Minibinder design against Erysipelotrichaceae dihydrofolate reductase

Target sequence: MITCIVAMDEQAHIGFQGHMPWHIPEELYLFQQLTLHHTILMGRKTWESIGRPLPERKMLIASRTKHEYPYEQVQIVKDVTAILQYYQHSKEELMVCGGREIYQLSLPYAHRIYISIIKGIYPSDTSFPSYDESDFICMERIEYASFTWYYFQRKKDVSCDL

Starting binder, 66 residues: MKKKTEEELFKEAFEIFEKEAKKEFIAENGEDSLEKPNGGQLYYNFLQIKMFEFPEIWEKLKKEQQ

Predicted starting complex, target first:
């Protein structure tokens, strides 16, 4: 099971130089609740902005370099496609947490997208990638004071097995 | 009897949580760390890590109101 989880502004901006430009307590809490006890996939740049493991979550860091981190819960992955193919058919959930390149690779495999739309427009050099939104159905929408949360689920695909 | 909403308790719990987290951030990164050009972003990233401790504070406030 693959879920992309993202917070973006009203113009789909997701960061500035690898950082999120907003500070919203309820969104911070929601991100933790949605990711807790799951495996997280993120790019090296996103990982370096955090700098430490998120507690009670296994972390897969996409990197082509031979680099180790001194944490048991953190693993380097060089073949992101192989990870996505494994989790696509697993009952275990993979939470894809960015950045843009990792979202772009992961969206074709995603069963779910959790989106927080933050009110306003923020300085940014990075946006959420384009994807075929017609492949997804809005299952849930929750309004908060500073953002709206959406749960999108992929439509059941008809496989051409014959 | 004045009972706070869950939303009011959340805000109160987050203030308690952030007060301690900010002290820890400054202790680890220096007295002027929040005032540096990237200090706000580094602090936000630190909060993502410390957020694991927040639910316990919020549950304590809910129980104390009962």
């Amino acid at each position: 099971m693959i879920t992309c989880i993202v917070a973006m502004d009203e113009q789909a901006h997701i960061g500035f130089q690898g950082h999120m430009p907003w500070h919203i307590p309820e969104e911070l809490y929601l991100f933790q609740q949605l990711t807790l006890h799951h495996t997280i996939l993120m790019g090296r740049k996103t990982w370096e902005s955090i700098g430490r493991p998120l507690p009670e979550r296994k972390m897969l860091i996409a990197s082509r370099t031979k680099h180790e981190y001194p944490y048991e819960q953190v693993q380097i992955v060089k073949d992101v496609t192989a990870i996505l193919q494994y989790y696509q058919h697993s009952k275990e959930e993979l939470m894809v947490c960015g950045g843009r390149e990792i979202y772009q690779l992961s969206l074709p495999y995603a069963h779910r997208i959790y989106i927080s739309i933050i009110k306003g427009i923020y300085p940014s050099d990075t946006s959420f990638p384009s994807y075929d939104e017609s492949d997804f159905i809005c299952m849930e929408r929750i309004e908060y004071a500073s953002f709206t949360w959406y749960y999108f689920q992929r439509k059941k695909d008809v496989s051409c097995d014959l | 009897m004045k009972k706070k909403t869950e939303e009011e308790l959340f805000k109160e719990a987050f203030e308690i949580f952030e007060k301690e987290a900010k002290k820890e951030f400054i202790a680890e990164n220096g007295e002027d760390s929040l005032e540096k050009p990237n200090g706000g972003q580094l602090y936000y990233n630190f909060l993502q890590i410390k957020m694991f401790e927040f639910p316990e504070i919020w549950e304590k406030l809910k129980k104390e109101q009962q």

The site on this dihydrofolate reductase took in a helical stretch (P25 to Q33), helical S49 and I50, and loop residues including H19, M20, H23, L36 and R52 to R57. The binder met it with two helices, the first carrying F10, F14 and E28, and the second the contacts from Q41 to W58. Structures and outcomes here were computed, not measured, with each swap judged by how a model rated the interface. Every round began from the working design, the best so far, and was compared with it.

1. F54→W enlarged a ring on the binder's second helix that rested against target Y29. The swap was predicted to be severely damaging and was dropped. The model could no longer place the binder with confidence, possibly because the larger indole did not fit beside Y29.

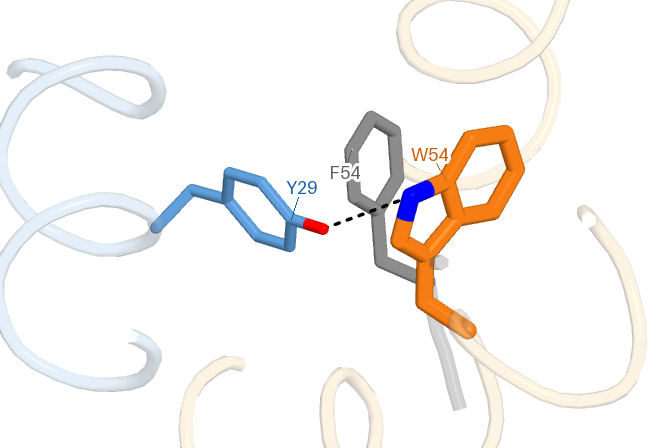
F54→W beside target Y29, with the old side chain gray, the new one orange and target residues blue, as in all close-ups. Here and below, any dashes link polar atoms that lie close in one sampled model; the text counts only contacts that most of the models share.

2. F14→E put an acid on the first helix, where phenylalanine had packed against target P25 and L28. It was predicted to destabilize the complex greatly, so F14 stayed. No reliable pose emerged. A carboxylate would probably lose water against these nonpolar residues without finding a partner.

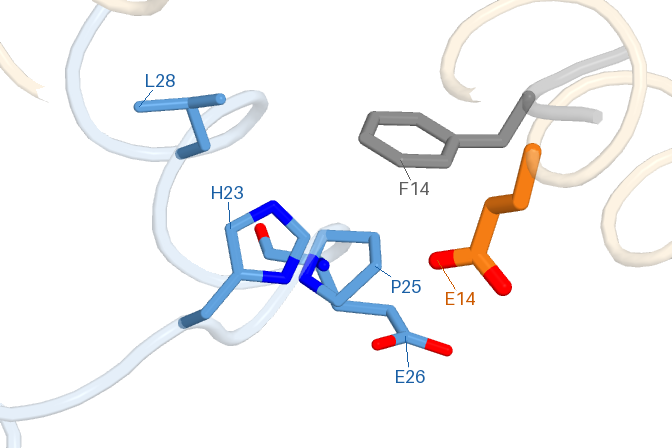
F14→E laid onto the earlier design's pose, with target H23, P25, E26 and L28.

3. F14→R placed a positive charge at the same contact with target P25 and L28. This too was predicted to be very damaging and was discarded. The binder's placement was again uncertain, suggesting that the patch wanted a nonpolar face rather than either charge.

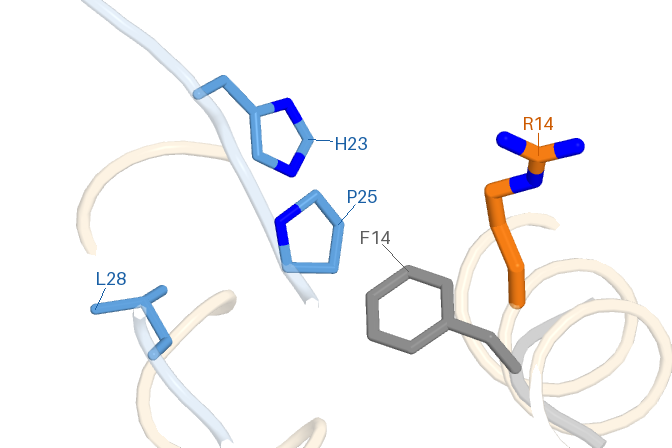
F14→R with target H23, P25 and L28.

4. F52→N replaced a second-helix ring that lay against target L36, P55 and E56, while its backbone hydrogen-bonded to Q32. The swap was predicted to be advantageous and entered the working design. Asparagine hydrogen-bonded to target Q32, E56 and R57 and the P55 backbone. Elsewhere, binder F14 and E18 picked up target H23, and binder M51 lost its backbone bond to Q32. A compact polar residue seemed to suit this largely polar edge better than a ring.

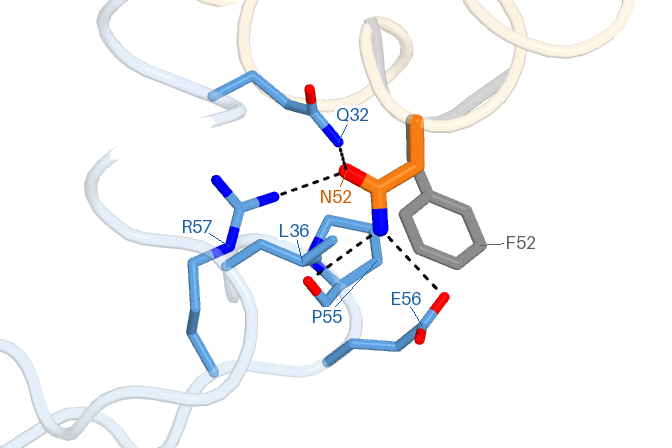
F52→N with target Q32, L36, P55, E56 and R57.

5. N52→T exchanged the amide bonded to target Q32, P55, E56 and R57 for a small, branched alcohol. The change was predicted to be tolerated, but with no gain N52 was kept. Threonine simply packed against Q32 and P55, while binder I49 reached P55 and binder M51 recovered its bond to Q32. Asparagine's hydrogen bonds were apparently replaceable, so small size may have mattered as much.

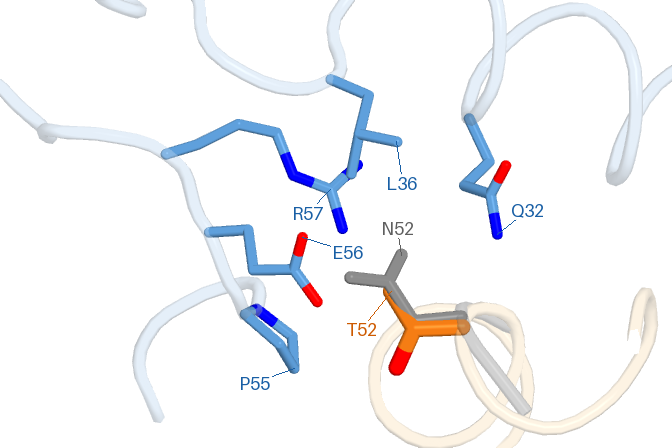
N52→T with target Q32, L36, P55, E56 and R57.

6. I49→M altered a second-helix residue nestled against target I50 and R52. A large destabilization was predicted, and isoleucine remained. Methionine touched R52 but not I50, and binder F14 lost target H23. The flexible, unbranched chain probably filled the space beside I50 less well.

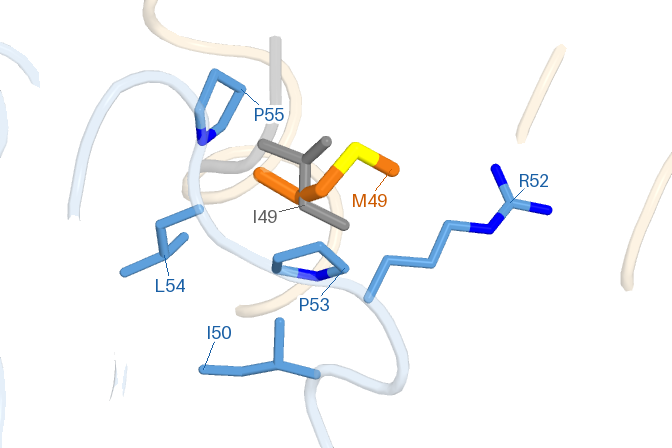
I49→M with target I50, R52, P53, L54 and P55.

7. F10→L removed the first-helix ring that covered target P25, E26 and Y29. Leucine was predicted to be highly damaging and was not adopted. The model found no convincing arrangement for the pair. Although still hydrophobic, leucine may have lacked the broad, flat surface needed to span these residues.

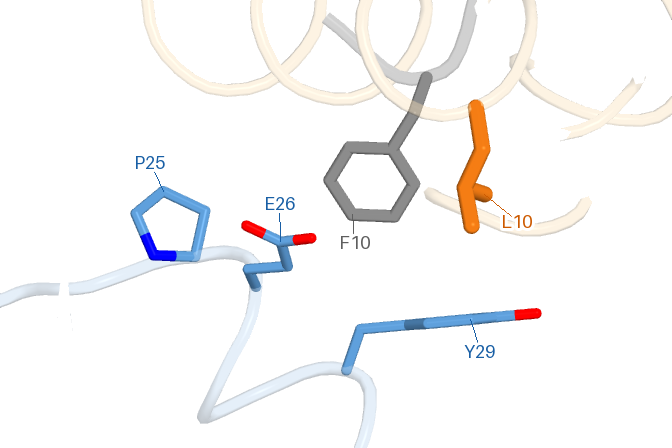
F10→L with target P25, E26 and Y29.

8. N52→P put proline in place of the asparagine bonded to target Q32, P55, E56 and R57. It was predicted to destabilize the complex, so N52 stayed. Proline leaned on Q32 and P55, and binder I49 gained target L54. Threonine had made similar contacts at no cost, so the likelier problem was proline's rigid backbone and missing amide hydrogen within a helix.

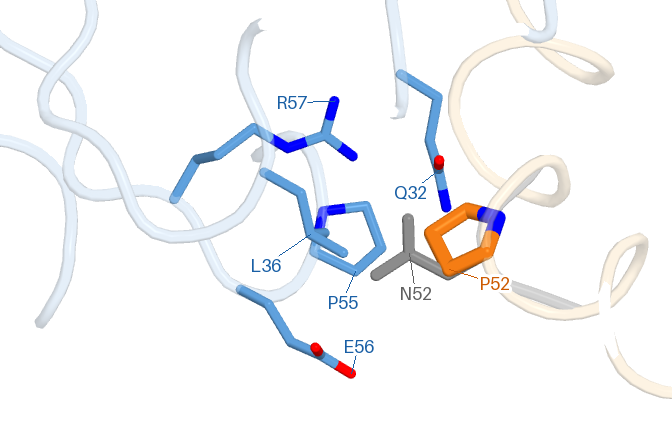
N52→P with target Q32, L36, P55, E56 and R57.

9. Q41→D shortened and charged a second-helix residue that touched target H19 and M20 and hydrogen-bonded to the M20 backbone. The predicted effect was neutral, and Q41 was retained. Aspartate gave up M20 but packed against H19 and hydrogen-bonded to it, plausibly trading one polar contact for another.

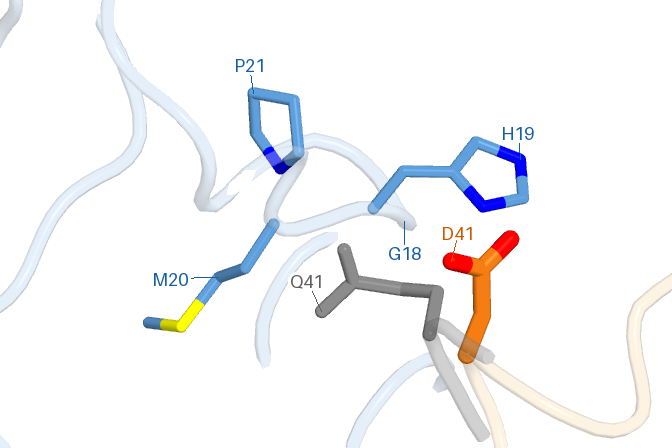
Q41→D with target G18, H19, M20 and P21.

10. F46→W enlarged the second-helix ring lying against target R52. Tryptophan was predicted to be tolerated, with no benefit, and was set aside. It kept the same contact, as might be expected when either aromatic face can lie along an arginine.

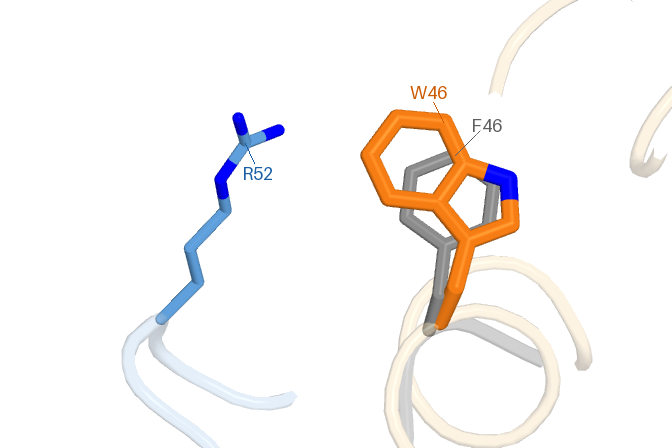
F46→W beside target R52.

11. M51→E introduced a charge where the second helix packed against target L28, Y29 and Q32. The swap was predicted to destabilize the complex severely and was rejected. No dependable pose remained. Glutamate likely could not replace methionine's nonpolar packing, and would be costly to bury against L28 and Y29.

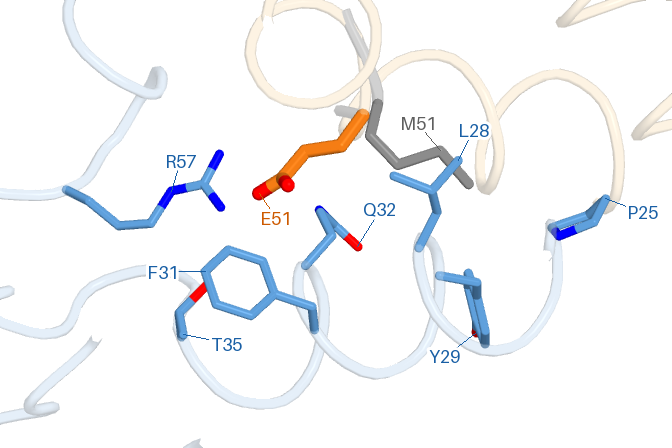
M51→E laid onto the earlier design's pose, with target P25, L28, Y29, F31, Q32, T35 and R57.

12. L47→V shortened a second-helix side chain that sat against target L28. This was predicted to be damaging, and leucine stayed. Valine only grazed L28, and binder F14 lost both H23 and L28, although binder Y44 gained target M20. The shorter chain probably loosened the hydrophobic cluster around L28.

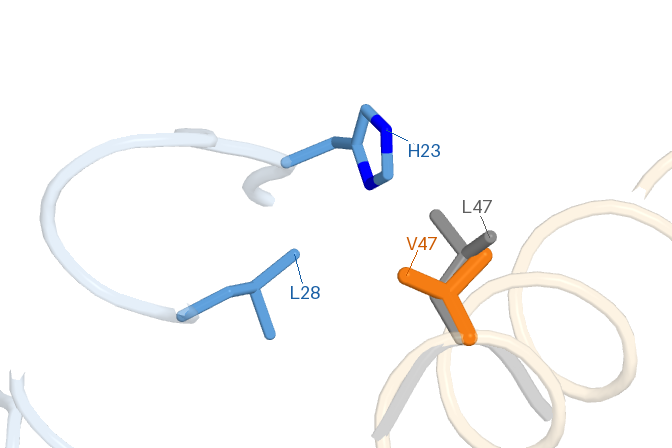
L47→V with target H23 and L28.

13. L47→H brought a polar ring to the same contact with target L28. The predicted damage was large, and the working design was unchanged. The binder could not be placed reliably. Together with valine, this suggested a need for both leucine's reach and its nonpolar character.

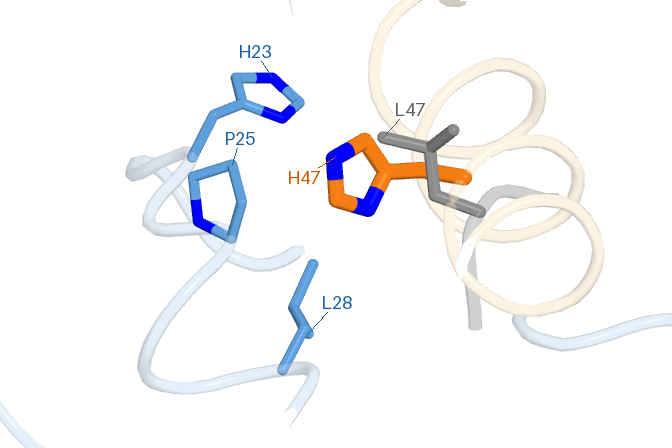
L47→H with target H23, P25 and L28.

14. Q48→L replaced a second-helix amide that packed against target L28. Leucine was predicted to stabilize the complex and was carried forward alongside N52. It kept L28 and also reached target F31, likely extending the hydrophobic cluster where glutamine's polar tip had been a poorer match.

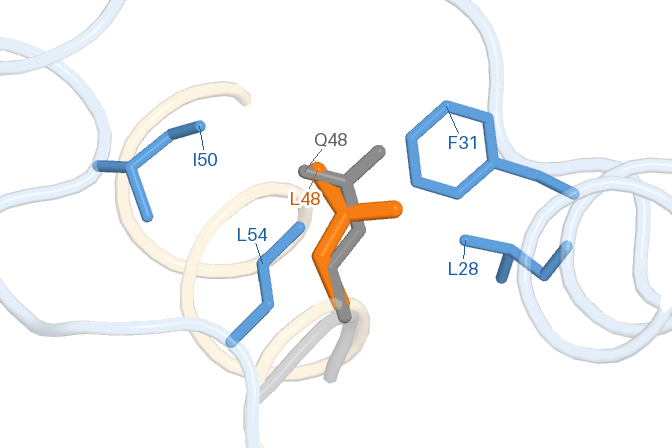
Q48→L with target L28, F31, I50 and L54.

15. F14→W set a larger ring where phenylalanine met target P25 and L28. It was predicted to be tolerated without improving matters, so F14 remained. Tryptophan packed against the same residues, indicating room for extra aromatic bulk here.

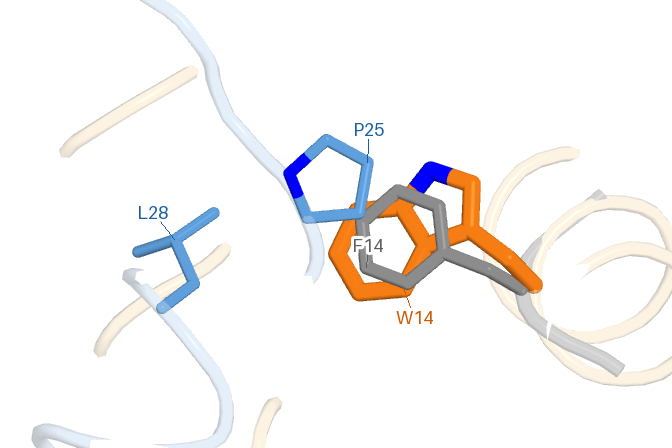
F14→W with target P25 and L28.

16. Q41→D was repeated, now with L48 present, again replacing the glutamine that contacted target H19 and M20. Once more no real change was predicted, and Q41 stayed. Aspartate packed against H19 and bonded to it as before, which may have offset the loss of M20. Binder F14 slipped off target L28 at no evident cost.

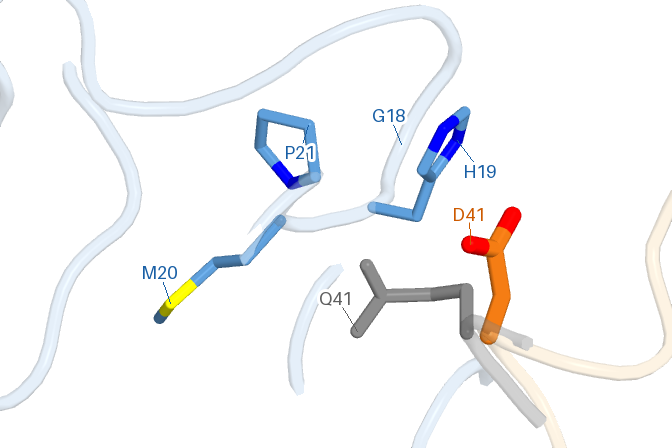
Q41→D in the L48 design, with target G18, H19, M20 and P21.

17. F14→Y added a hydroxyl to the ring on target P25 and L28. Tyrosine was predicted to be tolerated, with no advantage, and was not kept. It held P25 and traded L28 for packing and a hydrogen bond with H23. Across the swaps at this position, an aromatic face on P25 appeared to be the common requirement.

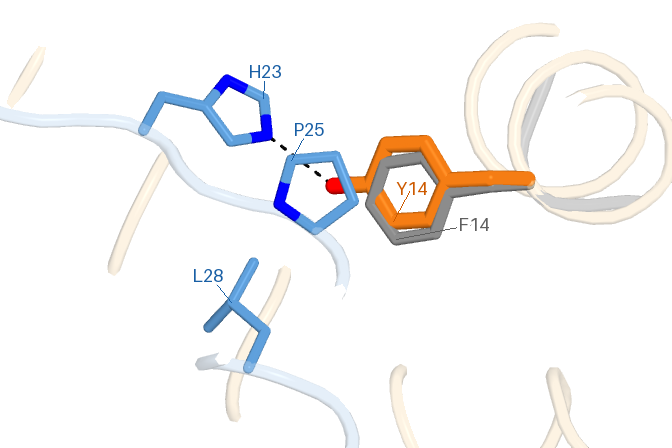
F14→Y with target H23, P25 and L28.

18. W58→F trimmed a second-helix ring that lay against target Y29. The predicted stability was essentially unchanged, and W58 was kept. Phenylalanine still met Y29, though binder F14 lost target L28. The smaller ring apparently supplied enough surface.

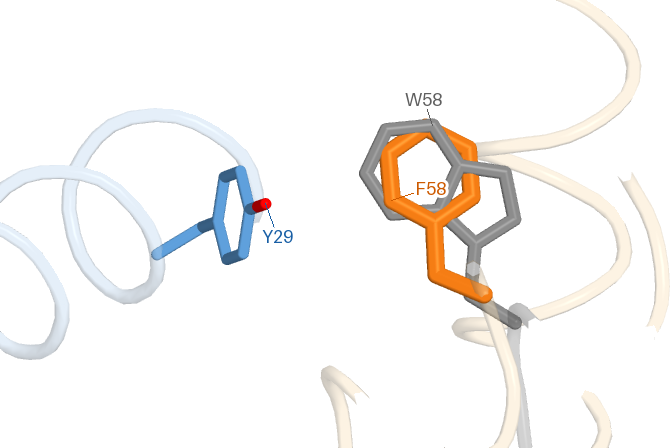
W58→F beside target Y29.

The best design overall carried F52→N and Q48→L. It had a confidently modelled interface and was predicted to be more favorable than the starting binder.

Final sequence: MKKKTEEELFKEAFEIFEKEAKKEFIAENGEDSLEKPNGGQLYYNFLLIKMNEFPEIWEKLKKEQQ

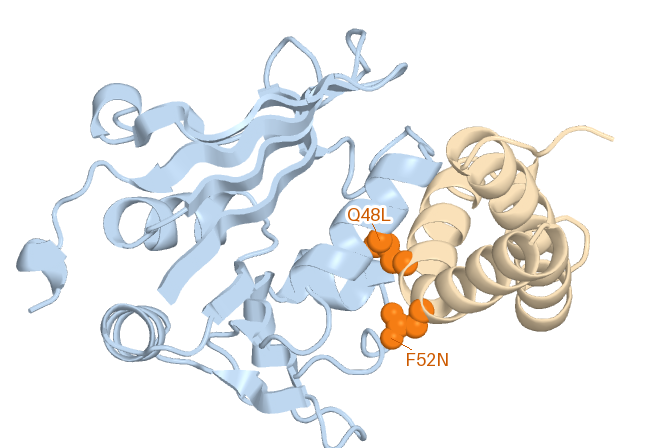
The final complex, with the target pale blue, the binder pale orange and the side chains that differ from the start as orange spheres.

For this target, the predictions favored well-fitted hydrophobic packing along the helix bearing P25, L28, Y29 and F31. On the binder, that meant phenylalanine at 10 and 54, an aromatic at 14, leucine at 47 and 48, and methionine at 51, with isoleucine at 49 against target I50. Binder position 52 did best with a small polar residue, asparagine or threonine, facing target Q32 and the P55 loop. Positions 46 and 58 accepted phenylalanine or tryptophan, and 41 accepted glutamine or aspartate. Binder Y44, N45 and the salt bridge from binder E28 to target R52 also contributed contacts but were never varied.

The predictions argued against charge at binder 14, an acid at 51, a shorter or polar residue at 47, and proline or phenylalanine at 52. They also disfavored the seemingly conservative F10→L, I49→M and F54→W, which suggests that shape mattered at those positions as well as hydrophobicity.